The target is bacterial ribosome-binding factor A.

Target sequence: MKSINLQRTESLLMELIPQALSNLDDERINSLPITGVNCKNGKYDAIVYFDGSDFDKDEIKAIISLLNRANGRIKSDVLASTSWYKCPNFTFVNDTSLEKSKHIEDLFAQIKKTKSSEE

Starting binder: DEEEEEEEEELEEIARRLFYSARTVFFAIFFARAYFRLRRRGRRGGKRSRRAVERYARFILRLIANNPRDLKLFIEFYKLIQSQ

The predicted pose of the binder on its target:
Amino acid sequence: MKSINLQRTESLLMELIPQALSNLDDERINSLPITGVNCKNGKYDAIVYFDGSDFDKDEIKAIISLLNRANGRIKSDVLASTSWYKCPNFTFVNDTSLEKSKHIEDLFAQIKKTKSSEE
Amino acid sequence: DEEEEEEEEELEEIARRLFYSARTVFFAIFFARAYFRLRRRGRRGGKRSRRAVERYARFILRLIANNPRDLKLFIEFYKLIQSQ
Repeated sequence: MKSINLQRTESLLMELIPQALSNLDDERINSLPITGVNCKNGKYDAIVYFDGSDFDKDEIKAIISLLNRANGRIKSDVLASTSWYKCPNFTFVNDTSLEKSKHIEDLFAQIKKTKSSEE
Repeated sequence: DEEEEEEEEELEEIARRLFYSARTVFFAIFFARAYFRLRRRGRRGGKRSRRAVERYARFILRLIANNPRDLKLFIEFYKLIQSQ
């Protein structure tokens, strides 16, 4: 069972990492959904899962490369928002566990269609 | 903007009361925060902001796909946010 302090760290990173990403200019990463954070090795390393479902394999590789190049900027922004002495190193991983469903896409398309009609 | 912050806080409170699963509550609040963050960066009607909001919405729908009560409720929550 994960400690309460690690769970709180993971929860805080779930809020701060998207905020840090939103400050970047690249639209492939500045609105990238973060699905989870795992601090299994304590506060020094964090695995950061993102939902890459809207991107193909080549785009995922580019996204990971961009995130790795921006890692220092992301850490700096997160650190500036905390009282922490040191921010964990981030390893970004595409989360492939989420189910893709025609039903979900049909529901979402239906919602968009209804809103357009009202406008 | 103080008015927009109040809207965000109201939607977060609604999410806490609306959804059955704590996981869904967490991600619905996350969605509301992301929506207002993206809205502040650009106009709501802008193509890039709209695509980003839709990406978050699809992510959450996929996340809760096996929870039919929360799935239905999230669709209503999405409509509520979009009407703001």

Every structure here comes from a model, and every effect on binding is predicted from those structures, not measured.

Our first variant is p.Glu54Leu, and its predicted effect on binding is essentially none. In the binder's third helix, Glu54 rests against the target's Phe108 and Lys112 and forms a salt bridge with that lysine. Leucine keeps the packing without the charge, so the bridge seems dispensable. The parent sequence, our best design so far, changes only when a variant beats it.

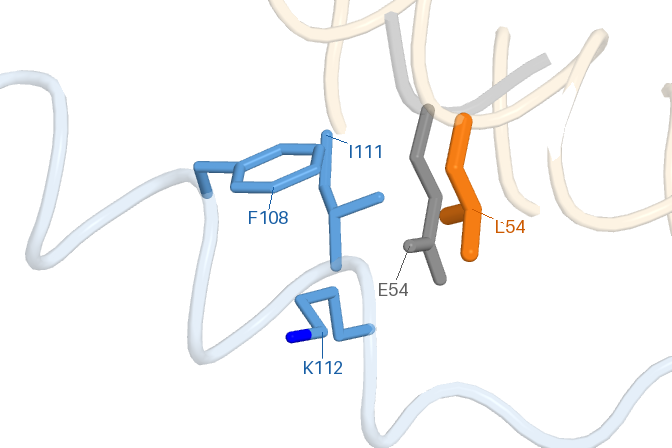
p.Glu54Leu beside Phe108, Ile111 and Lys112, with the old side chain gray, the new one orange and target residues blue. Each close-up shows one of several predicted models, with close polar atoms joined by dashes; the discussion ignores those that don't recur across predictions.

Computationally, the binder carrying p.Arg33Lys/p.Ala65Leu binds comparably to the parent sequence. Lys33, in helix 2, turns a glancing contact with target Glu15 into a salt bridge, while loop residue 65 meets target Ile104 as either alanine or leucine. Neither mutation is kept.

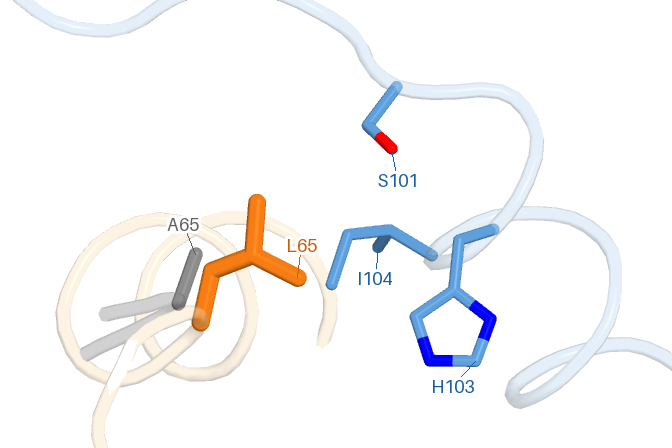
p.Ala65Leu near target Ser101, His103 and Ile104.

The model says p.Phe26Asn/p.Arg44Leu/p.Ala57Tyr weakens the interface. In the parent sequence, Phe26 lies against target Met14, Ala57 against target Phe108, and Arg44 has no steady partner. The variant cannot be placed reliably. Lost hydrophobic packing at 26 or crowding at 57 could be responsible, but we can't separate them.

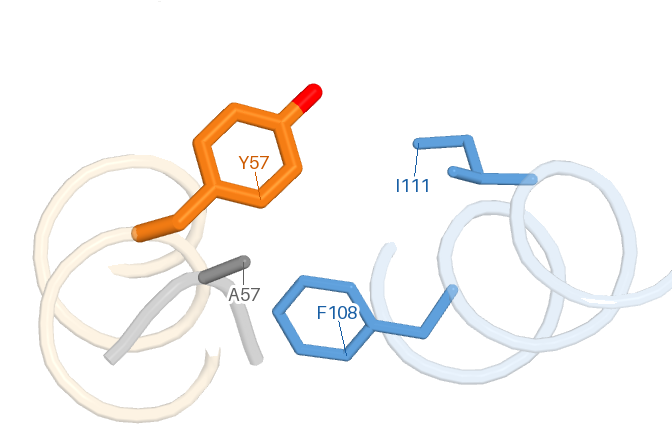
p.Ala57Tyr with target Phe108 and Ile111.

When p.Arg55Tyr is introduced, predicted binding declines. From helix 3, Arg55 hydrogen-bonds to the target's Ser31, leans on its Pro33 and Phe55, and pairs with its Asp54. Tyrosine yields no dependable binding arrangement, perhaps because it lacks arginine's charge and flexibility.

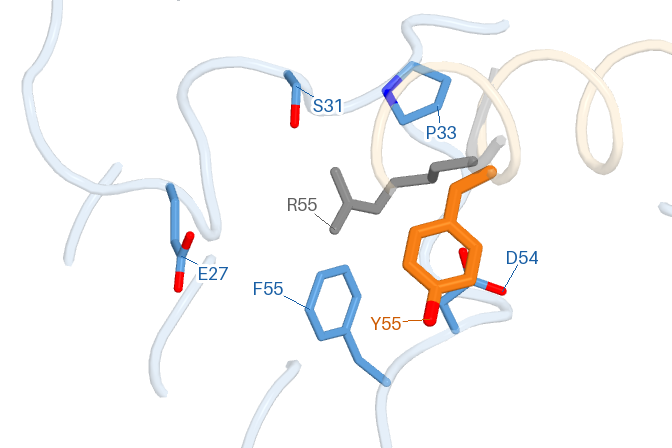
p.Arg55Tyr laid onto the parent's pose, among target Glu27, Ser31, Pro33, Asp54 and Phe55.

The bottom line on p.Phe59Tyr is poorer predicted binding. The binder's Phe59 nestles among target Pro33, Thr35, Asp51 and Leu98. One added hydroxyl leaves the docking uncertain, which suggests this site has no room or no suitable partner for it.

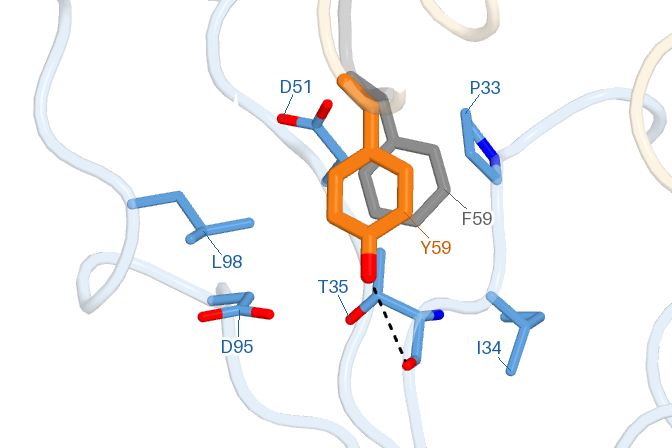
p.Phe59Tyr among target Pro33, Thr35, Asp51 and Leu98.

If you make p.Arg37Ile, expected binding goes down. Arg37 reaches from helix 2 to target Ser22, and with isoleucine the model finds no convincing fit. A short, branched hydrocarbon probably suits this polar patch poorly.

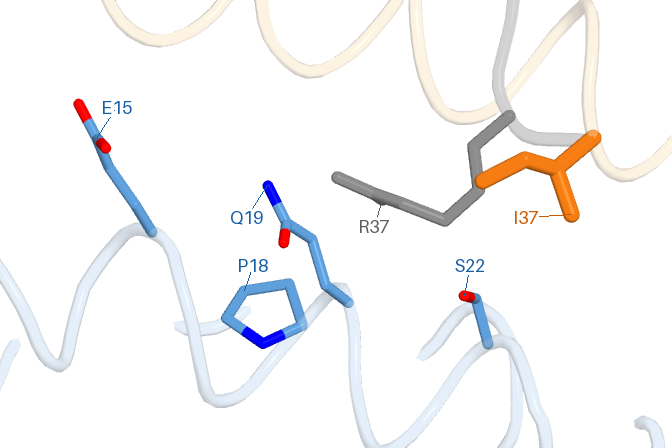
p.Arg37Ile near target Pro18, Gln19 and Ser22.

Next, p.Arg55Phe against this target: computed to be unfavorable. As with tyrosine, arginine's contacts around target Ser31 and Asp54 give way to an uncertain pose. Both rings fare worse, so tyrosine's hydroxyl is unlikely to be the problem.

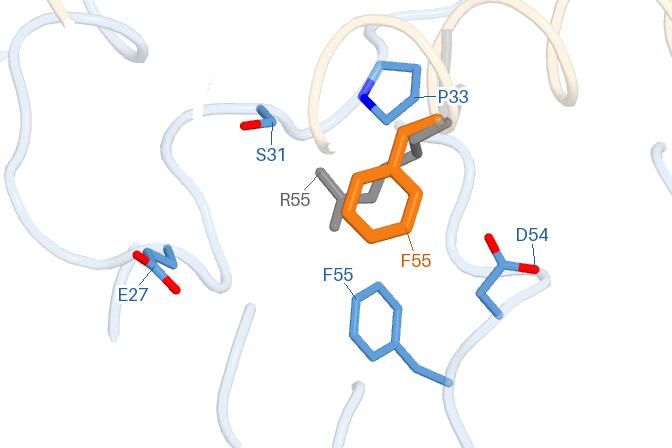
p.Arg55Phe with target Ser31, Pro33, Asp54 and Phe55.

In the calculations, the binder carrying p.Phe30Leu/p.Tyr78Leu binds about as well as the parent sequence. Phe30 covers target Pro18, and Tyr78, in helix 4, covers target Phe108 and Ile111. The leucines only graze the target, Leu30 at Met14 and Glu15, Leu78 at Ile111. New contacts elsewhere, including a salt bridge from binder Arg62 to target Asp54, may compensate. We stay with the starting binder.

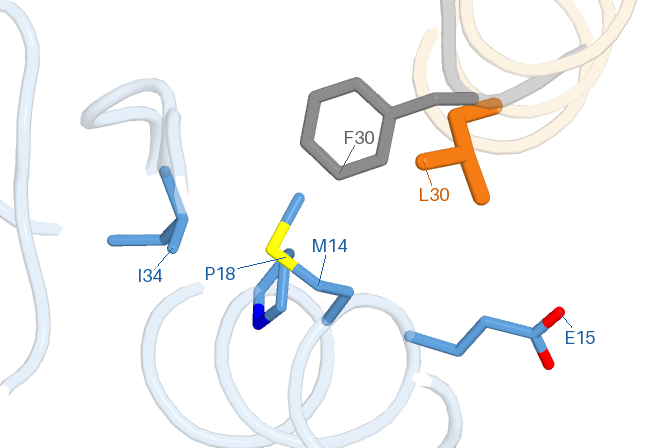
p.Phe30Leu near target Met14, Glu15 and Pro18.

According to the model, p.Arg41Glu/p.Tyr56His/p.Lys79Leu weakens the interface. Beforehand, Arg41 hydrogen-bonds to the target backbone at Ser22 and Leu24, Tyr56 sits on target Ser31 and Pro33, and Lys79 brushes target Ile111. Glutamate cannot donate arginine's hydrogen bonds, and histidine offers less surface than tyrosine, but with three mutations and no trustworthy pose, the cause stays open.

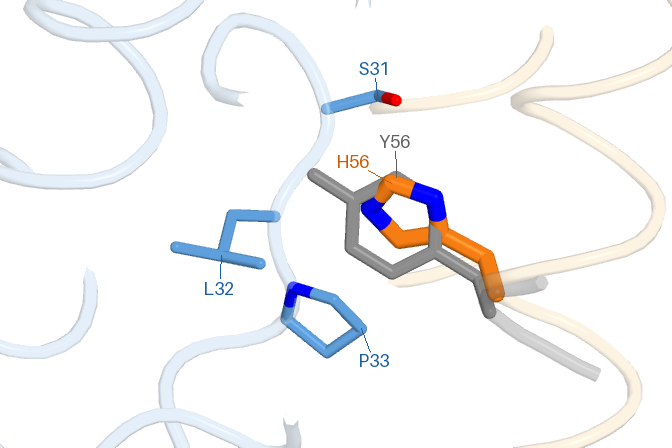
p.Tyr56His beside target Ser31, Leu32 and Pro33.

When p.Phe30Ile goes into the parent sequence, modelled binding improves. This helix 2 position trades its contact with target Pro18 for one with Glu15, and binder Arg62 gains a salt bridge to target Asp54. That bridge also appears in the Leu30 variant, so isoleucine's shape may matter, though the contacts don't settle it. We carry Ile30 forward.

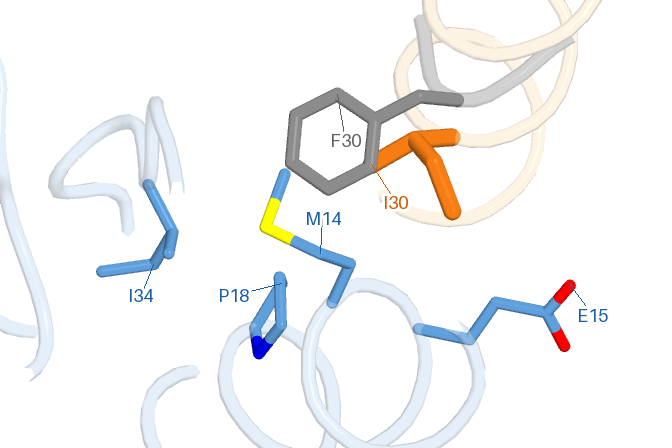
p.Phe30Ile near target Met14, Glu15 and Pro18.

The bottom line on p.Phe27Tyr/p.Ala34Leu/p.Ser49Ala is greatly improved predicted binding. Where Phe27 leans on target Met14, Tyr27 hydrogen-bonds to the backbone of target Ile34. Leu34 in the binder reaches target Ser31, which alanine does not, while position 49 makes no lasting contact either way. Binder Arg37 also gains a hydrogen bond to target Asn23. Helix 2 plausibly becomes better anchored, but no single mutation can claim the credit. All three join the parent sequence.

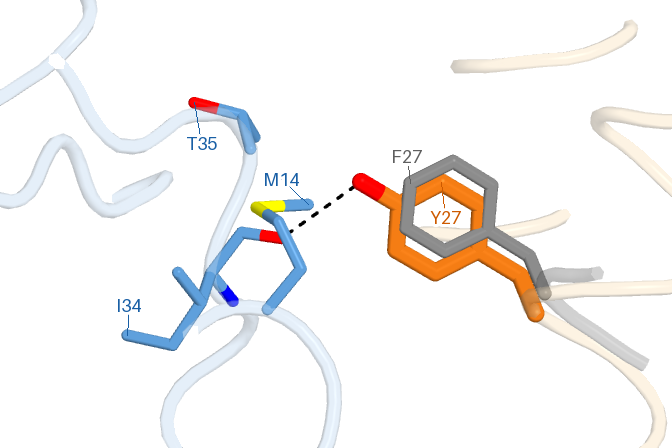
p.Phe27Tyr with target Met14, Ile34 and Thr35.

If you now make p.Arg41Phe/p.Glu54Phe, predicted binding stays put. Phe41 gives up arginine's backbone hydrogen bonds and its salt bridge to target Asp25. Phe54 still touches target Phe108 and Lys112, without the charge pairing. Either those polar links add little or the two mutations offset each other, and neither is adopted.

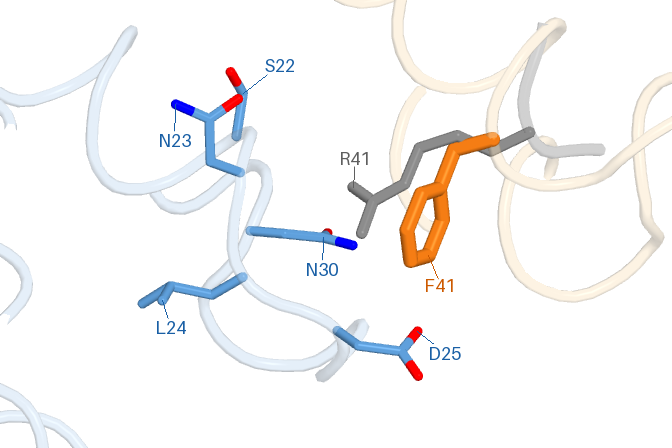
p.Arg41Phe near target Ser22, Asn23, Leu24 and Asp25.

For p.Arg37Lys/p.Lys79Arg against this target, the prediction is favorable. Lys37 preserves the hydrogen bonds to target Ser22 and Asn23. In helix 4, Arg79 touches and hydrogen-bonds to target Thr114, where lysine has no steady contact. Arginine's longer reach is a tempting explanation, although it is not tested alone. Both mutations are kept.

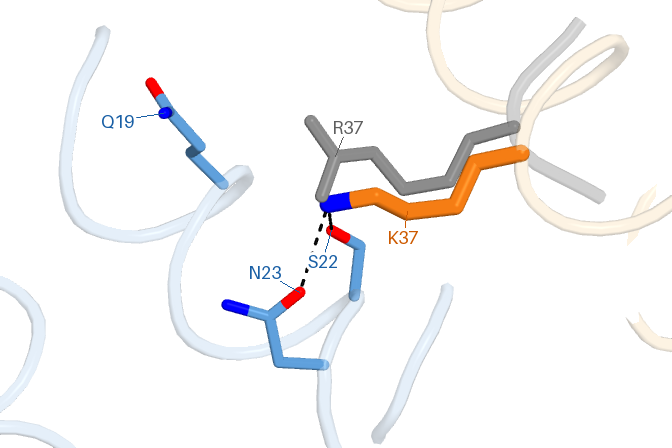
p.Arg37Lys beside target Gln19, Ser22 and Asn23.

Computationally, the binder carrying p.Arg48His/p.Arg55Tyr/p.Arg58Ile binds far less favorably than the parent sequence. His48 loses the hydrogen bond to the backbone of target Asp25. Tyr55 only skims target Asp54, where arginine lies against both Asp54 and Phe55. Ile58 stays on target Phe108 but forfeits the salt bridge to Glu105. The binder's Arg51 and Arg62 also lose bridges, to target Glu27 and Asp51. Helix 3 probably needs its positive charge to match this acidic surface.

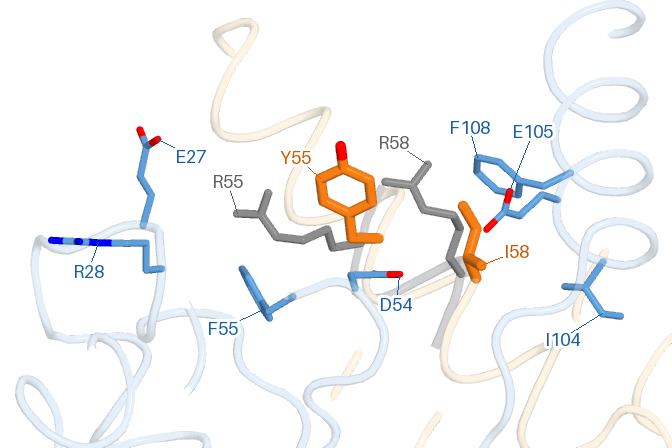
p.Arg55Tyr/p.Arg58Ile with target Glu27, Asp54, Phe55, Glu105 and Phe108.

The model says p.Tyr27Asp weakens the interface severely. Tyrosine's hydrogen bond to the backbone of target Ile34 disappears, and aspartate finds no stable contact. It is presumably too short to span the gap, and its charge may be unwelcome near target Met14.

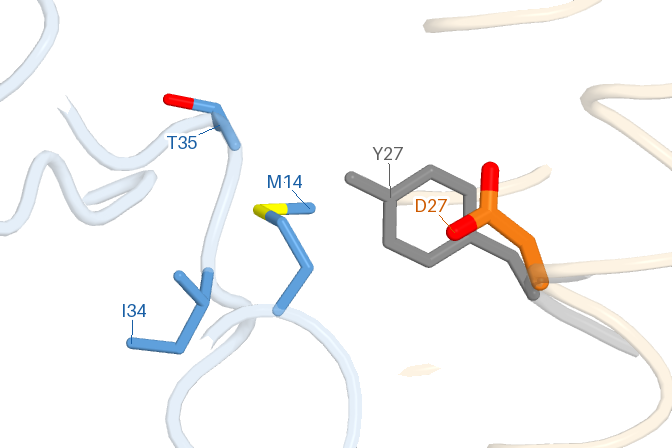
p.Tyr27Asp with target Met14, Ile34 and Thr35.

When p.Glu4Leu/p.Phe26Leu is introduced, predicted binding declines sharply. Position 4, in helix 1, has no steady target contact before or after, and Leu26 meets target Met14 and Glu15 just as phenylalanine does. The contacts don't explain the drop. The ring may fill the space better, but an indirect effect of Leu4 remains possible.

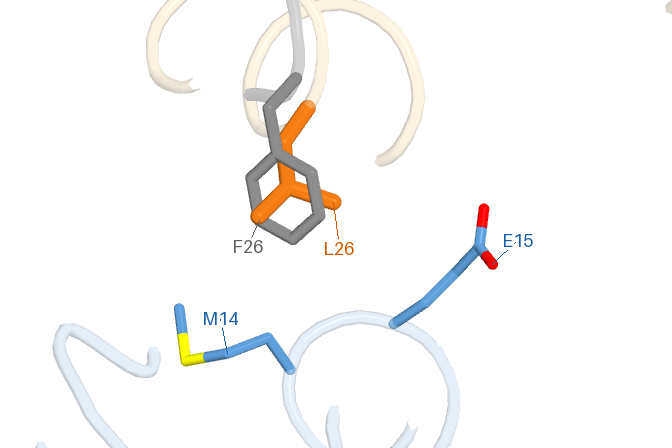
p.Phe26Leu against target Met14 and Glu15.

The best design overall therefore carries p.Phe27Tyr/p.Phe30Ile/p.Ala34Leu/p.Arg37Lys/p.Ser49Ala/p.Lys79Arg. Its interface is modelled with confidence, and it is predicted to bind far better than the starting binder.

Final binder: DEEEEEEEEELEEIARRLFYSARTVFYAIIFARLYFKLRRRGRRGGKRARRAVERYARFILRLIANNPRDLKLFIEFYRLIQSQ

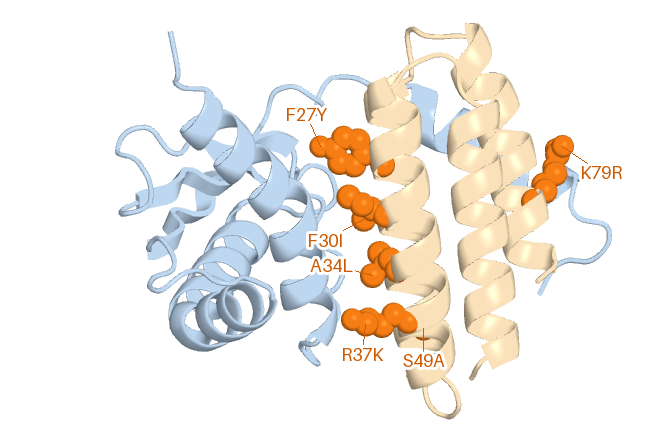
The final complex, with the target pale blue, the binder pale orange and side chains that differ from the start as orange spheres.

So what does this target want from a binder? On helix 2, the predictions favor a tyrosine at 27 that reaches the target backbone, and isoleucine at 30. They also support phenylalanine at 26 and leucine at 34, though those positions change only alongside others. Position 37 suits a long hydrogen-bond donor facing target Ser22 and Asn23.

On helix 3, they favor phenylalanine at 59 and arginines facing the target's acidic residues, most clearly at 55. In the best design, binder Leu61, Leu71, Ile75 and Tyr78 cover the target's hydrophobic stripe of Ile104, Leu107, Phe108 and Ile111, with Arg79 reaching the neighboring Thr114. Binder position 54 appears forgiving.

The predictions argue against an aromatic ring at 55, a hydroxyl on the ring at 59, isoleucine at 37, aspartate at 27, and stripping several positive charges from helix 3 at once.